# Fitting a minibinder to the loops of a pentapeptide repeat protein

The binder covers a patch of loops on a pentapeptide repeat-containing protein from Anaerolineae, where two neighboring tryptophans lie among arginines and acidic side chains. The effects on binding described here are estimated from modeled structures, and none has been tested experimentally.

Target sequence: MQLTREEIIATIKLAHRNGEVPNLRQADLWWINLNETNLQGIDLSQAYLRRADLSRANLQGTLLTEADLSGANLSGANLRHAELSRADLHEADLRQADLRETDLRGVNLRRAKYNDATLWPANFEPDQMDTIYDSEPGYAFS

Starting binder, 74 residues: MSLLEKLKEIADDIEEEIKEKLPNNADEYVDKFYKQGNKEYPKFLKSPGSEEEIVKDFEEYAQRILEEFEKEDQ

Folding the sequences together gives this model.
Amino acid sequence: MQLTREEIIATIKLAHRNGEVPNLRQADLWWINLNETNLQGIDLSQAYLRRADLSRANLQGTLLTEADLSGANLSGANLRHAELSRADLHEADLRQADLRETDLRGVNLRRAKYNDATLWPANFEPDQMDTIYDSEPGYAFS
Amino acid sequence: MSLLEKLKEIADDIEEEIKEKLPNNADEYVDKFYKQGNKEYPKFLKSPGSEEEIVKDFEEYAQRILEEFEKEDQ
Repeated sequence: MQLTREEIIATIKLAHRNGEVPNLRQADLWWINLNETNLQGIDLSQAYLRRADLSRANLQGTLLTEADLSGANLSGANLRHAELSRADLHEADLRQADLRETDLRGVNLRRAKYNDATLWPANFEPDQMDTIYDSEPGYAFS
Repeated sequence: MSLLEKLKEIADDIEEEIKEKLPNNADEYVDKFYKQGNKEYPKFLKSPGSEEEIVKDFEEYAQRILEEFEKEDQ
């Protein structure tokens, strides 16, 4: 069963009130709209986020280990300190995303889009990952 | 099959139709389908109708978008 945007926001608020880390592990969030949403520090490990709109979302420190983000719109998202190891980002839109200090070990970036405004972790070389450079800005449909 | 799985199947069918009918720009149109539809998809989940009505309405919506892409691509 899929949670709505409103239910996710309510889950986050409740966990914060209880002093807990919001837990959305393995949630089925296919094609969900979470643009501009504050998702800082939540647990989305192994979540199904294929084609989700996460444009300009705050994903700082979010646990996304082994998440399926294939085709997701992450343009303009703040992913600083996120845990993306072994996540599937193939065909994701990462234009203007901030990936500094992100754990990208084992990530699938095949055909993911980026531009000059995409900020990568130190010593990361996106052109060696079968990515697509696309100078046009993301956010289109936000 | 659950409602969500039925909607995923309709989206998969649209992706296949785009690749078949619009092969020169298939990747662009698939991306456009999902990005344009992202605002519309949650409205279907919030509909007060039965699951059968929701599936039918989403299928009609998806077919209209494909027809628009076919006109645009010519």

Helix 1 of the binder covers target Trp30 and forms salt bridges with Asp28 and Arg50. Helix 2 lies against target Trp31 and Arg51, and Phe58 from helix 3 also meets Trp31. Every substitution is in the binder, and each variant is compared with the reference, the best design so far.

## 1. Tyr34 to Asn, Lys35 to Ala

Predicted binding is greatly reduced by this helix 2 pair. Asn34 keeps the backbone hydrogen bond to target Trp31 and adds one to Arg51, but loses the tyrosine's packing on Trp31. Ala35 cannot maintain the salt bridge to target Asp93, and the binder shifts. Either loss could contribute.

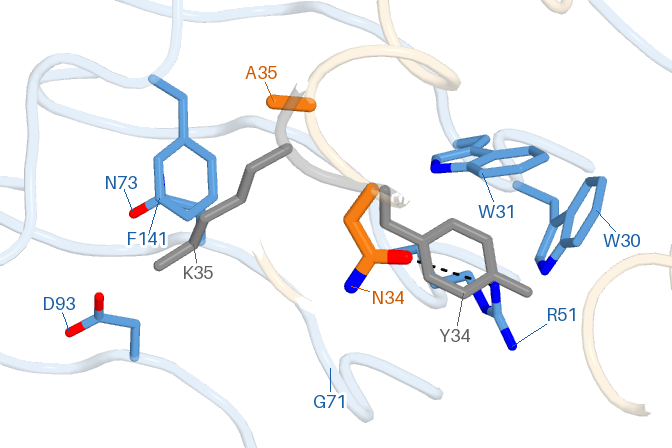
Tyr34 to Asn and Lys35 to Ala near target Trp31, Arg51 and Asp93, with old side chains gray, new ones orange and target residues blue. These views use one predicted model apiece and draw its polar contacts as dashes; the text counts only contacts that most of the models share.

## 2. Lys8 to Arg, Tyr41 to Val

These substitutions, in helices 1 and 2, are predicted to be highly damaging, and no reliable bound model emerges. Arginine preserves the charge that paired with target Asp28. Valine, however, cannot reproduce the tyrosine's hydrogen bond to target Gln2 and may be too short to cover Trp30 and Trp31.

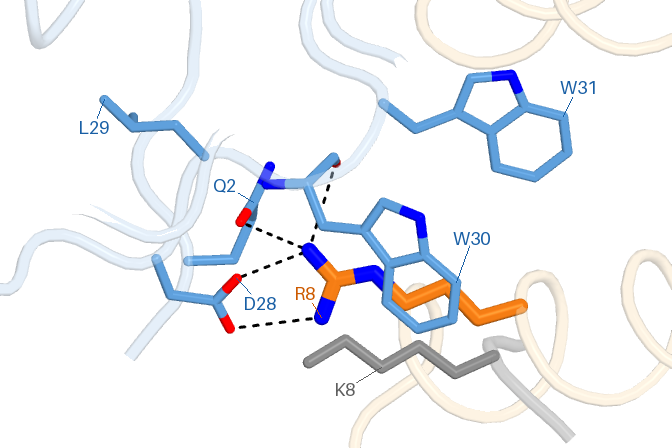
Lys8 to Arg beside target Asp28 and Trp30.

## 3. Tyr34 to Thr, Gln36 to Lys, Lys39 to Glu

This helix 2 variant is predicted to destabilize the complex. Thr34 still packs on target Arg51 but loses both the hydrogen bond and the packing with Trp31, a plausible cause. Positions 36 and 39 only grazed the target and now make no lasting contact.

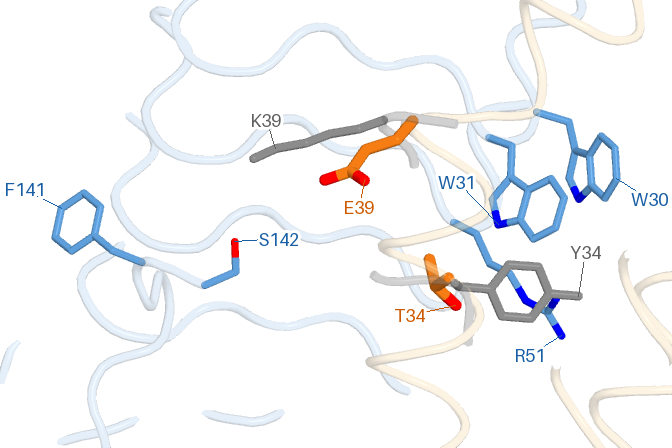
Tyr34 to Thr and Lys39 to Glu with target Trp31, Arg51 and Ser142.

## 4. Glu5 to Asp, Leu7 to Phe, Lys32 to Glu

Predicted binding is improved, and this variant becomes the reference. In helix 1, Phe7 packs on target Trp30, which leucine scarcely reached. That aromatic contact may outweigh the placement of Asp5 near the like-charged target Asp28. Glu32, in helix 2, makes no steady contact. Elsewhere, binder Glu15 and Asp31 gain salt bridges to target Arg51 and Lys113, respectively, while Lys35 loses its bridge to Asp93.

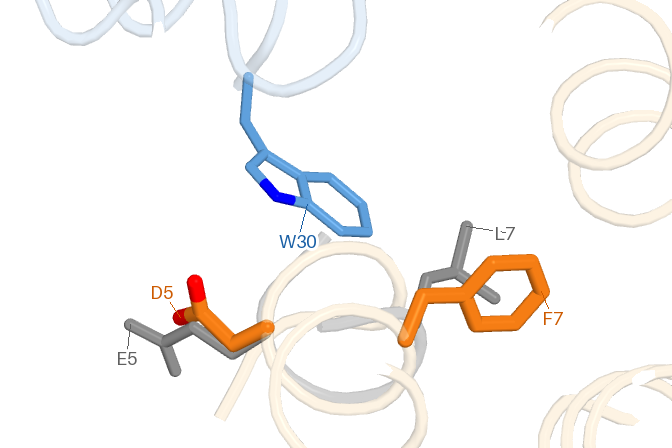
Leu7 to Phe and Glu5 to Asp near target Trp30.

## 5. Lys6 to Arg, Tyr34 to Asn, Lys35 to Ala

The combination is predicted to be strongly deleterious. Position 6, in helix 1, stays clear of the target. Asn34 hydrogen-bonds to target Trp31 without packing on it, and Ala35 loses contact with Phe141. Binder Tyr41 also loses its hydrogen bond to the Trp31 backbone. Since the bridge from Lys35 to target Asp93 was already gone, its loss cannot explain this result.

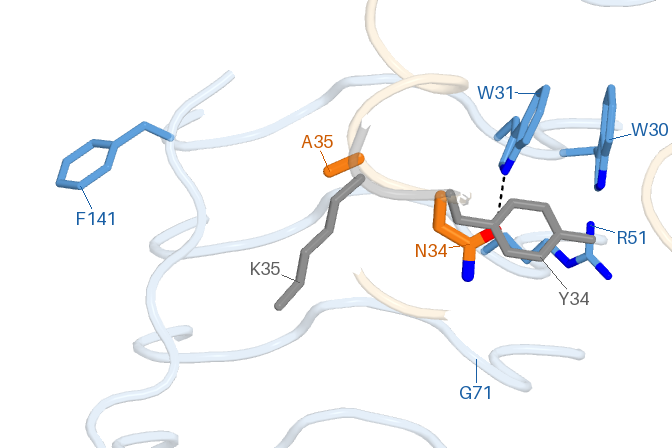
Tyr34 to Asn and Lys35 to Ala beside target Trp31, Arg51 and Phe141.

## 6. Glu15 to Ser, Tyr34 to Trp, Tyr41 to Ala

Predicted binding is sharply reduced, with no dependable pose. Serine removes the helix 1 charge that paired with target Arg50 and Arg51. Alanine strips away the ring that packed on target Trp31, while tryptophan at position 34 may crowd that same residue.

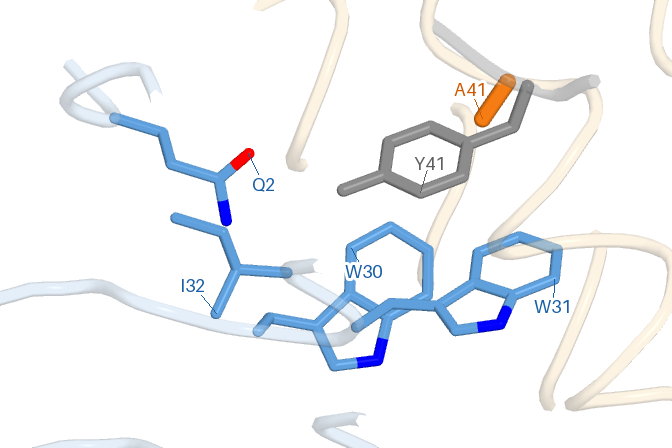
Tyr41 to Ala, laid onto the reference pose near target Gln2, Trp30 and Trp31.

## 7. Tyr34 to Asn, Tyr41 to Leu, Gly49 to Lys

This set is predicted to be advantageous and is carried into the new reference. Leu41 gives up the tyrosine's hydrogen bonds but packs on both target Trp30 and Trp31, as suits a branched nonpolar side chain. Asn34 hydrogen-bonds to target Trp31 and packs on Arg51, while Lys49, in a loop, makes no steady contact. Binder Ala11 now reaches target Trp31, and Asp12 pairs with Arg50.

Asn34 behaves much as in variant 5, so its own contacts do not explain the reversal. Its value may depend on having Leu41 or keeping Lys35.

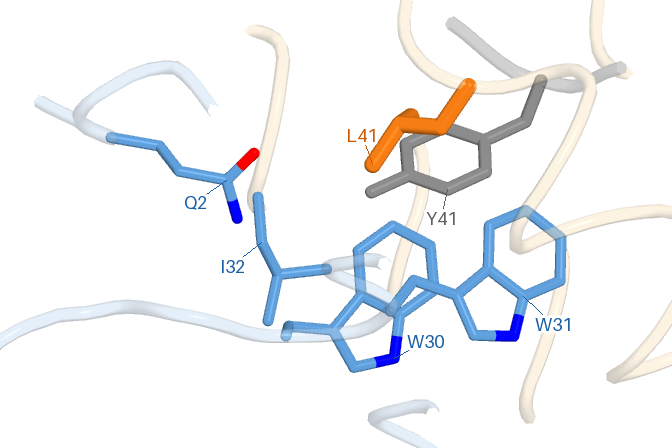
Tyr41 to Leu against target Trp30 and Trp31.

## 8. Ala11 to Tyr, Asp31 to Tyr, Lys35 to Met

These changes are predicted to destabilize the complex severely, leaving its arrangement uncertain. Ala11, in helix 1, sits against both target tryptophans, where a tyrosine may not fit. The helix 2 substitutions remove the salt bridge to target Lys113 and replace the lysine that rested on Tyr139.

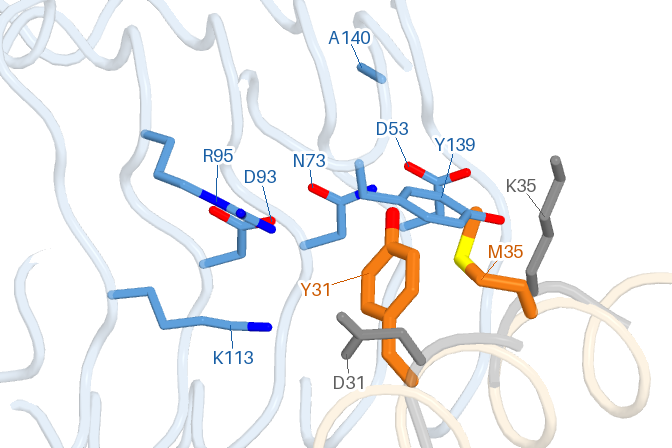
Asp31 to Tyr and Lys35 to Met, laid onto the reference pose near target Lys113 and Tyr139.

## 9. Lys8 to Val, Ala11 to Trp

The predicted effect is very damaging, and the binder cannot be placed with confidence. Valine lacks the charge that engaged target Asp28 and the long chain that lay on Trp30 and Tyr48. Tryptophan again puts a large ring where a methyl group met the target.

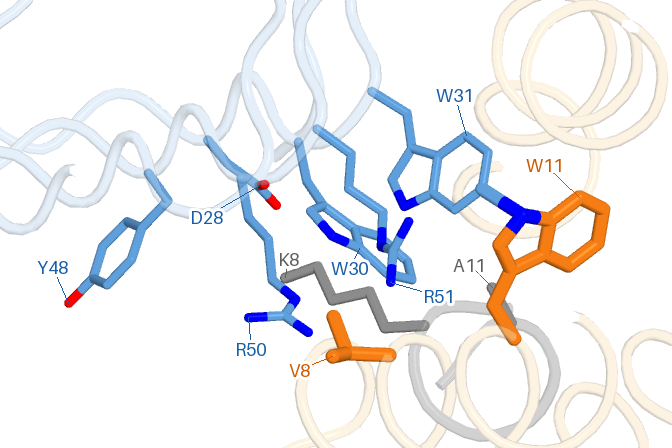
Lys8 to Val and Ala11 to Trp with target Asp28, Trp30, Trp31 and Tyr48.

## 10. Asp31 to Glu, Asn34 to Met, Leu41 to Gln

Predicted binding is much reduced, and no trustworthy pose is found. Glu31 keeps the charge that faced target Lys113, but Met34 lacks asparagine's hydrogen-bonding amide. Gln41 brings a polar group to the target tryptophans, probably a poorer match than leucine.

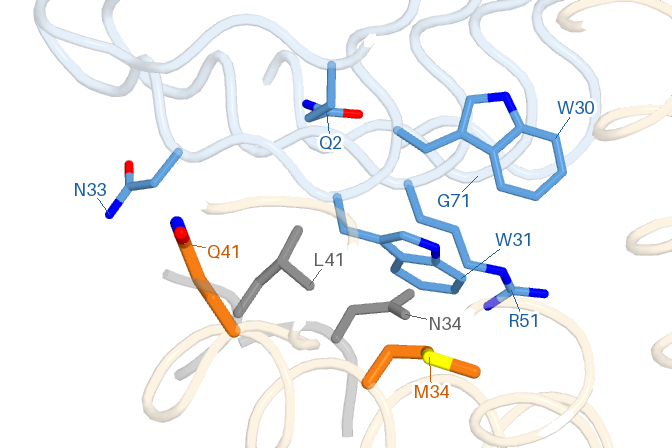
Asn34 to Met and Leu41 to Gln around target Trp30, Trp31 and Arg51.

## 11. Asp12 to Leu, Asp27 to Glu, Phe33 to Trp

Together these are predicted to be highly deleterious, with the bound position unresolved. Leu12, in helix 1, cannot form the salt bridge to target Arg50. In helix 2, Trp33 enlarges a ring already packed on target Trp31 and may crowd it. Glu27 lengthens an acid that only brushed target Arg111 and Lys113.

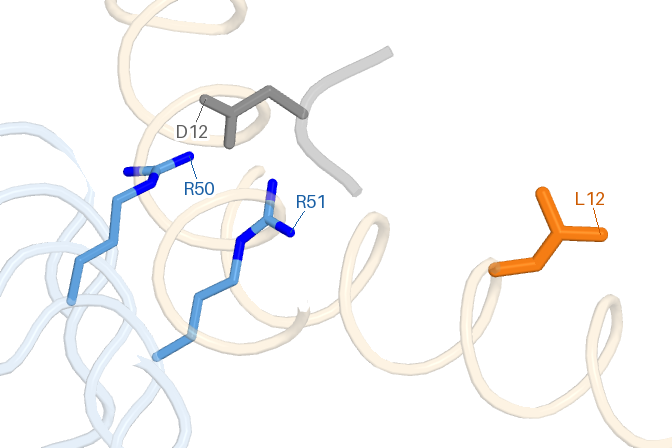
Asp12 to Leu, laid onto the reference pose beside target Arg50 and Arg51.

## 12. Glu17 to Gln, Asp31 to Ala

This pair is predicted to stabilize the complex, and the variant takes over as the reference. Position 17, in helix 1, has no steady contact before or after. Ala31 trades the salt bridge to target Lys113 for packing on Tyr139, which binder Lys35 leaves. Binder Asp27 now pairs with target Lys113 and makes a backbone hydrogen bond to Tyr139. The smaller side chain may let this end of helix 2 settle closer, though Gln17 could also contribute.

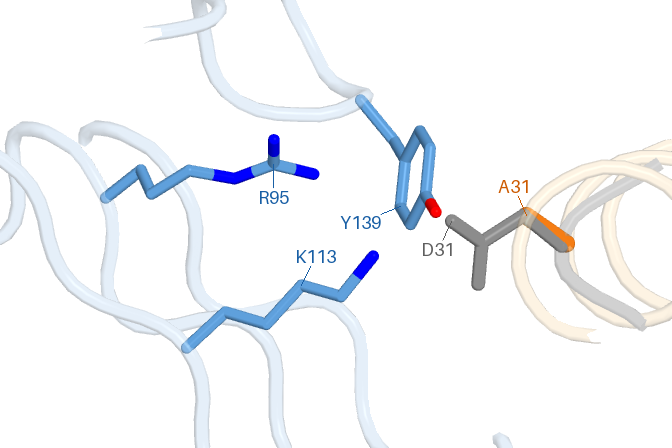
Asp31 to Ala near target Lys113 and Tyr139.

## 13. Lys8 to Trp, Glu15 to Tyr, Val30 to Trp

These aromatic substitutions are predicted to be severely damaging and yield no reliable complex. Trp8 cannot form a salt bridge with target Asp28, nor Tyr15 with Arg50 and Arg51. Position 30, in helix 2, gains considerable bulk where valine only skimmed target Arg51. Lost charge pairing and crowding are both plausible causes.

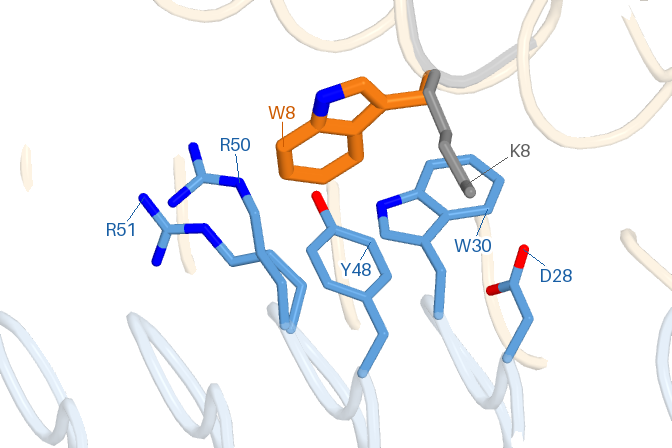
Lys8 to Trp, laid onto the reference pose near target Asp28, Trp30 and Tyr48.

## 14. Ala11 to Asp, Val30 to Ile, Leu41 to Ala

Predicted binding is greatly reduced, and the pose is uncertain. Ala11 and Leu41 both packed on the target tryptophans. Aspartate presents a charge to those rings, and alanine at 41 probably leaves a gap. Ile30 is a milder change near target Arg51.

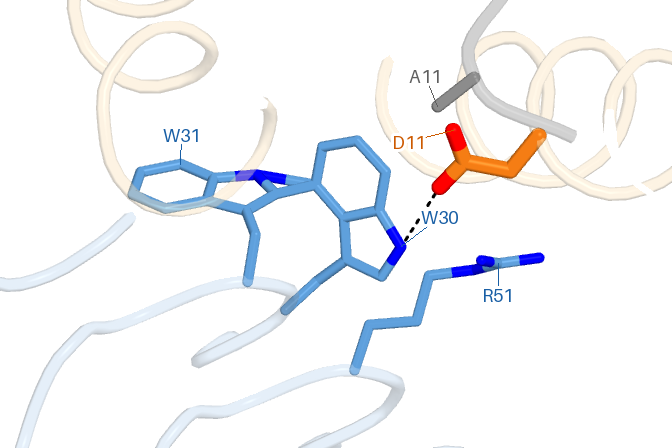
Ala11 to Asp beside target Trp30 and Trp31.

## 15. Asp12 to Gln, Gly37 to Val

The pair is predicted to destabilize the complex strongly, without a convincing bound model. Gln12 lacks the charge that paired with target Arg50. Gly37, in helix 2, lies just within reach of target Trp31, so a branched side chain there may obstruct the approach.

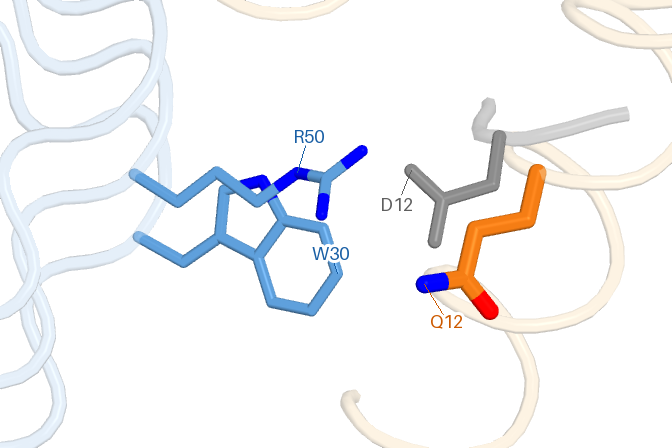
Asp12 to Gln near target Arg50 and Trp30.

## 16. Ala11 to Val, Phe33 to Ile, Phe58 to Leu

This variant is predicted to be very deleterious, and no clear pose results. All three original residues pack on target Trp31, each from a different helix. The replacements remain nonpolar but add bulk at 11 and remove the rings at 33 and 58, suggesting that shape matters as well as hydrophobicity.

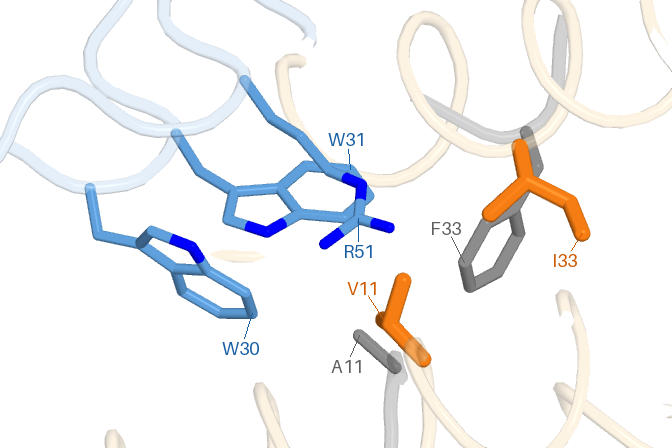
Ala11 to Val and Phe33 to Ile around target Trp30 and Trp31.

## 17. Lys8 to Arg, Asp12 to Asn, Asp27 to Phe

Predicted binding is reduced. Arg8 retains lysine's contacts with target Asp28, Trp30 and Tyr48, whereas Asn12 loses the salt bridge to Arg50. Phe27 packs on target Asp93 and Lys113 but gives up the bridges to Arg111 and Lys113 and the hydrogen bond to Tyr139. New bridges from binder Glu28 to target Arg95 and Lys113 apparently do not compensate.

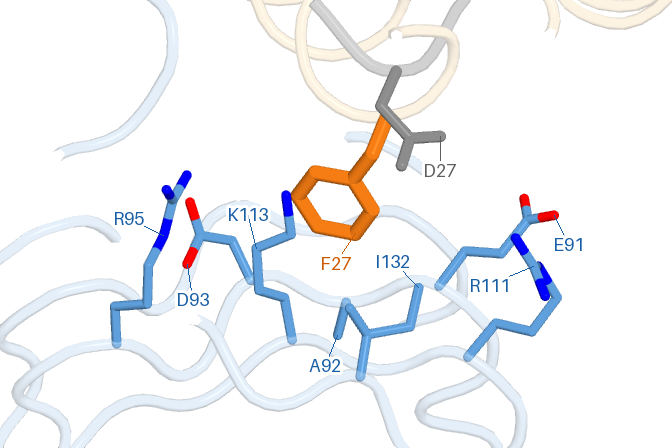
Asp27 to Phe among target Asp93, Arg111 and Lys113.

## The resulting design

Variant 12 is the best overall, combining the substitutions of variants 4, 7 and 12. Its predicted binding is greatly improved over the start, and its interface is modeled with confidence.

Final sequence: MSLLDKFKEIADDIEEQIKEKLPNNADEYVAEFNKQGNKELPKFLKSPKSEEEIVKDFEEYAQRILEEFEKEDQ

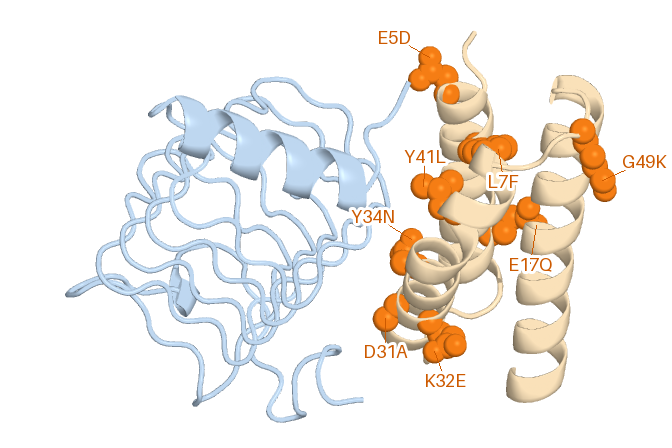
The whole final complex, with the target pale blue, the binder pale orange and side chains that differ from the start as orange spheres.

## What the predictions favor

No substitution was tested alone, so these preferences are inferred from combinations.

The predictions favor a close nonpolar fit around target Trp30 and Trp31, built from binder Phe7, Ala11, Phe33, Leu41 and Phe58. Alongside Leu41, binder Asn34 supplies a hydrogen bond to Trp31, and Asn38 hydrogen-bonds to the target backbone.

Around this center, they favor complementary charges: a long basic side chain at binder position 8 for target Asp28, acids at 12 and 15 for Arg50 and Arg51, and Asp27 for Arg111 and Lys113. A small residue at binder position 31 suits target Tyr139.

Changes to avoid in the binder are enlarging Ala11 or Gly37, putting a short or polar residue at 41, and removing the charges at 8, 12, 15 or 27. Every variant containing one of these has reduced predicted binding.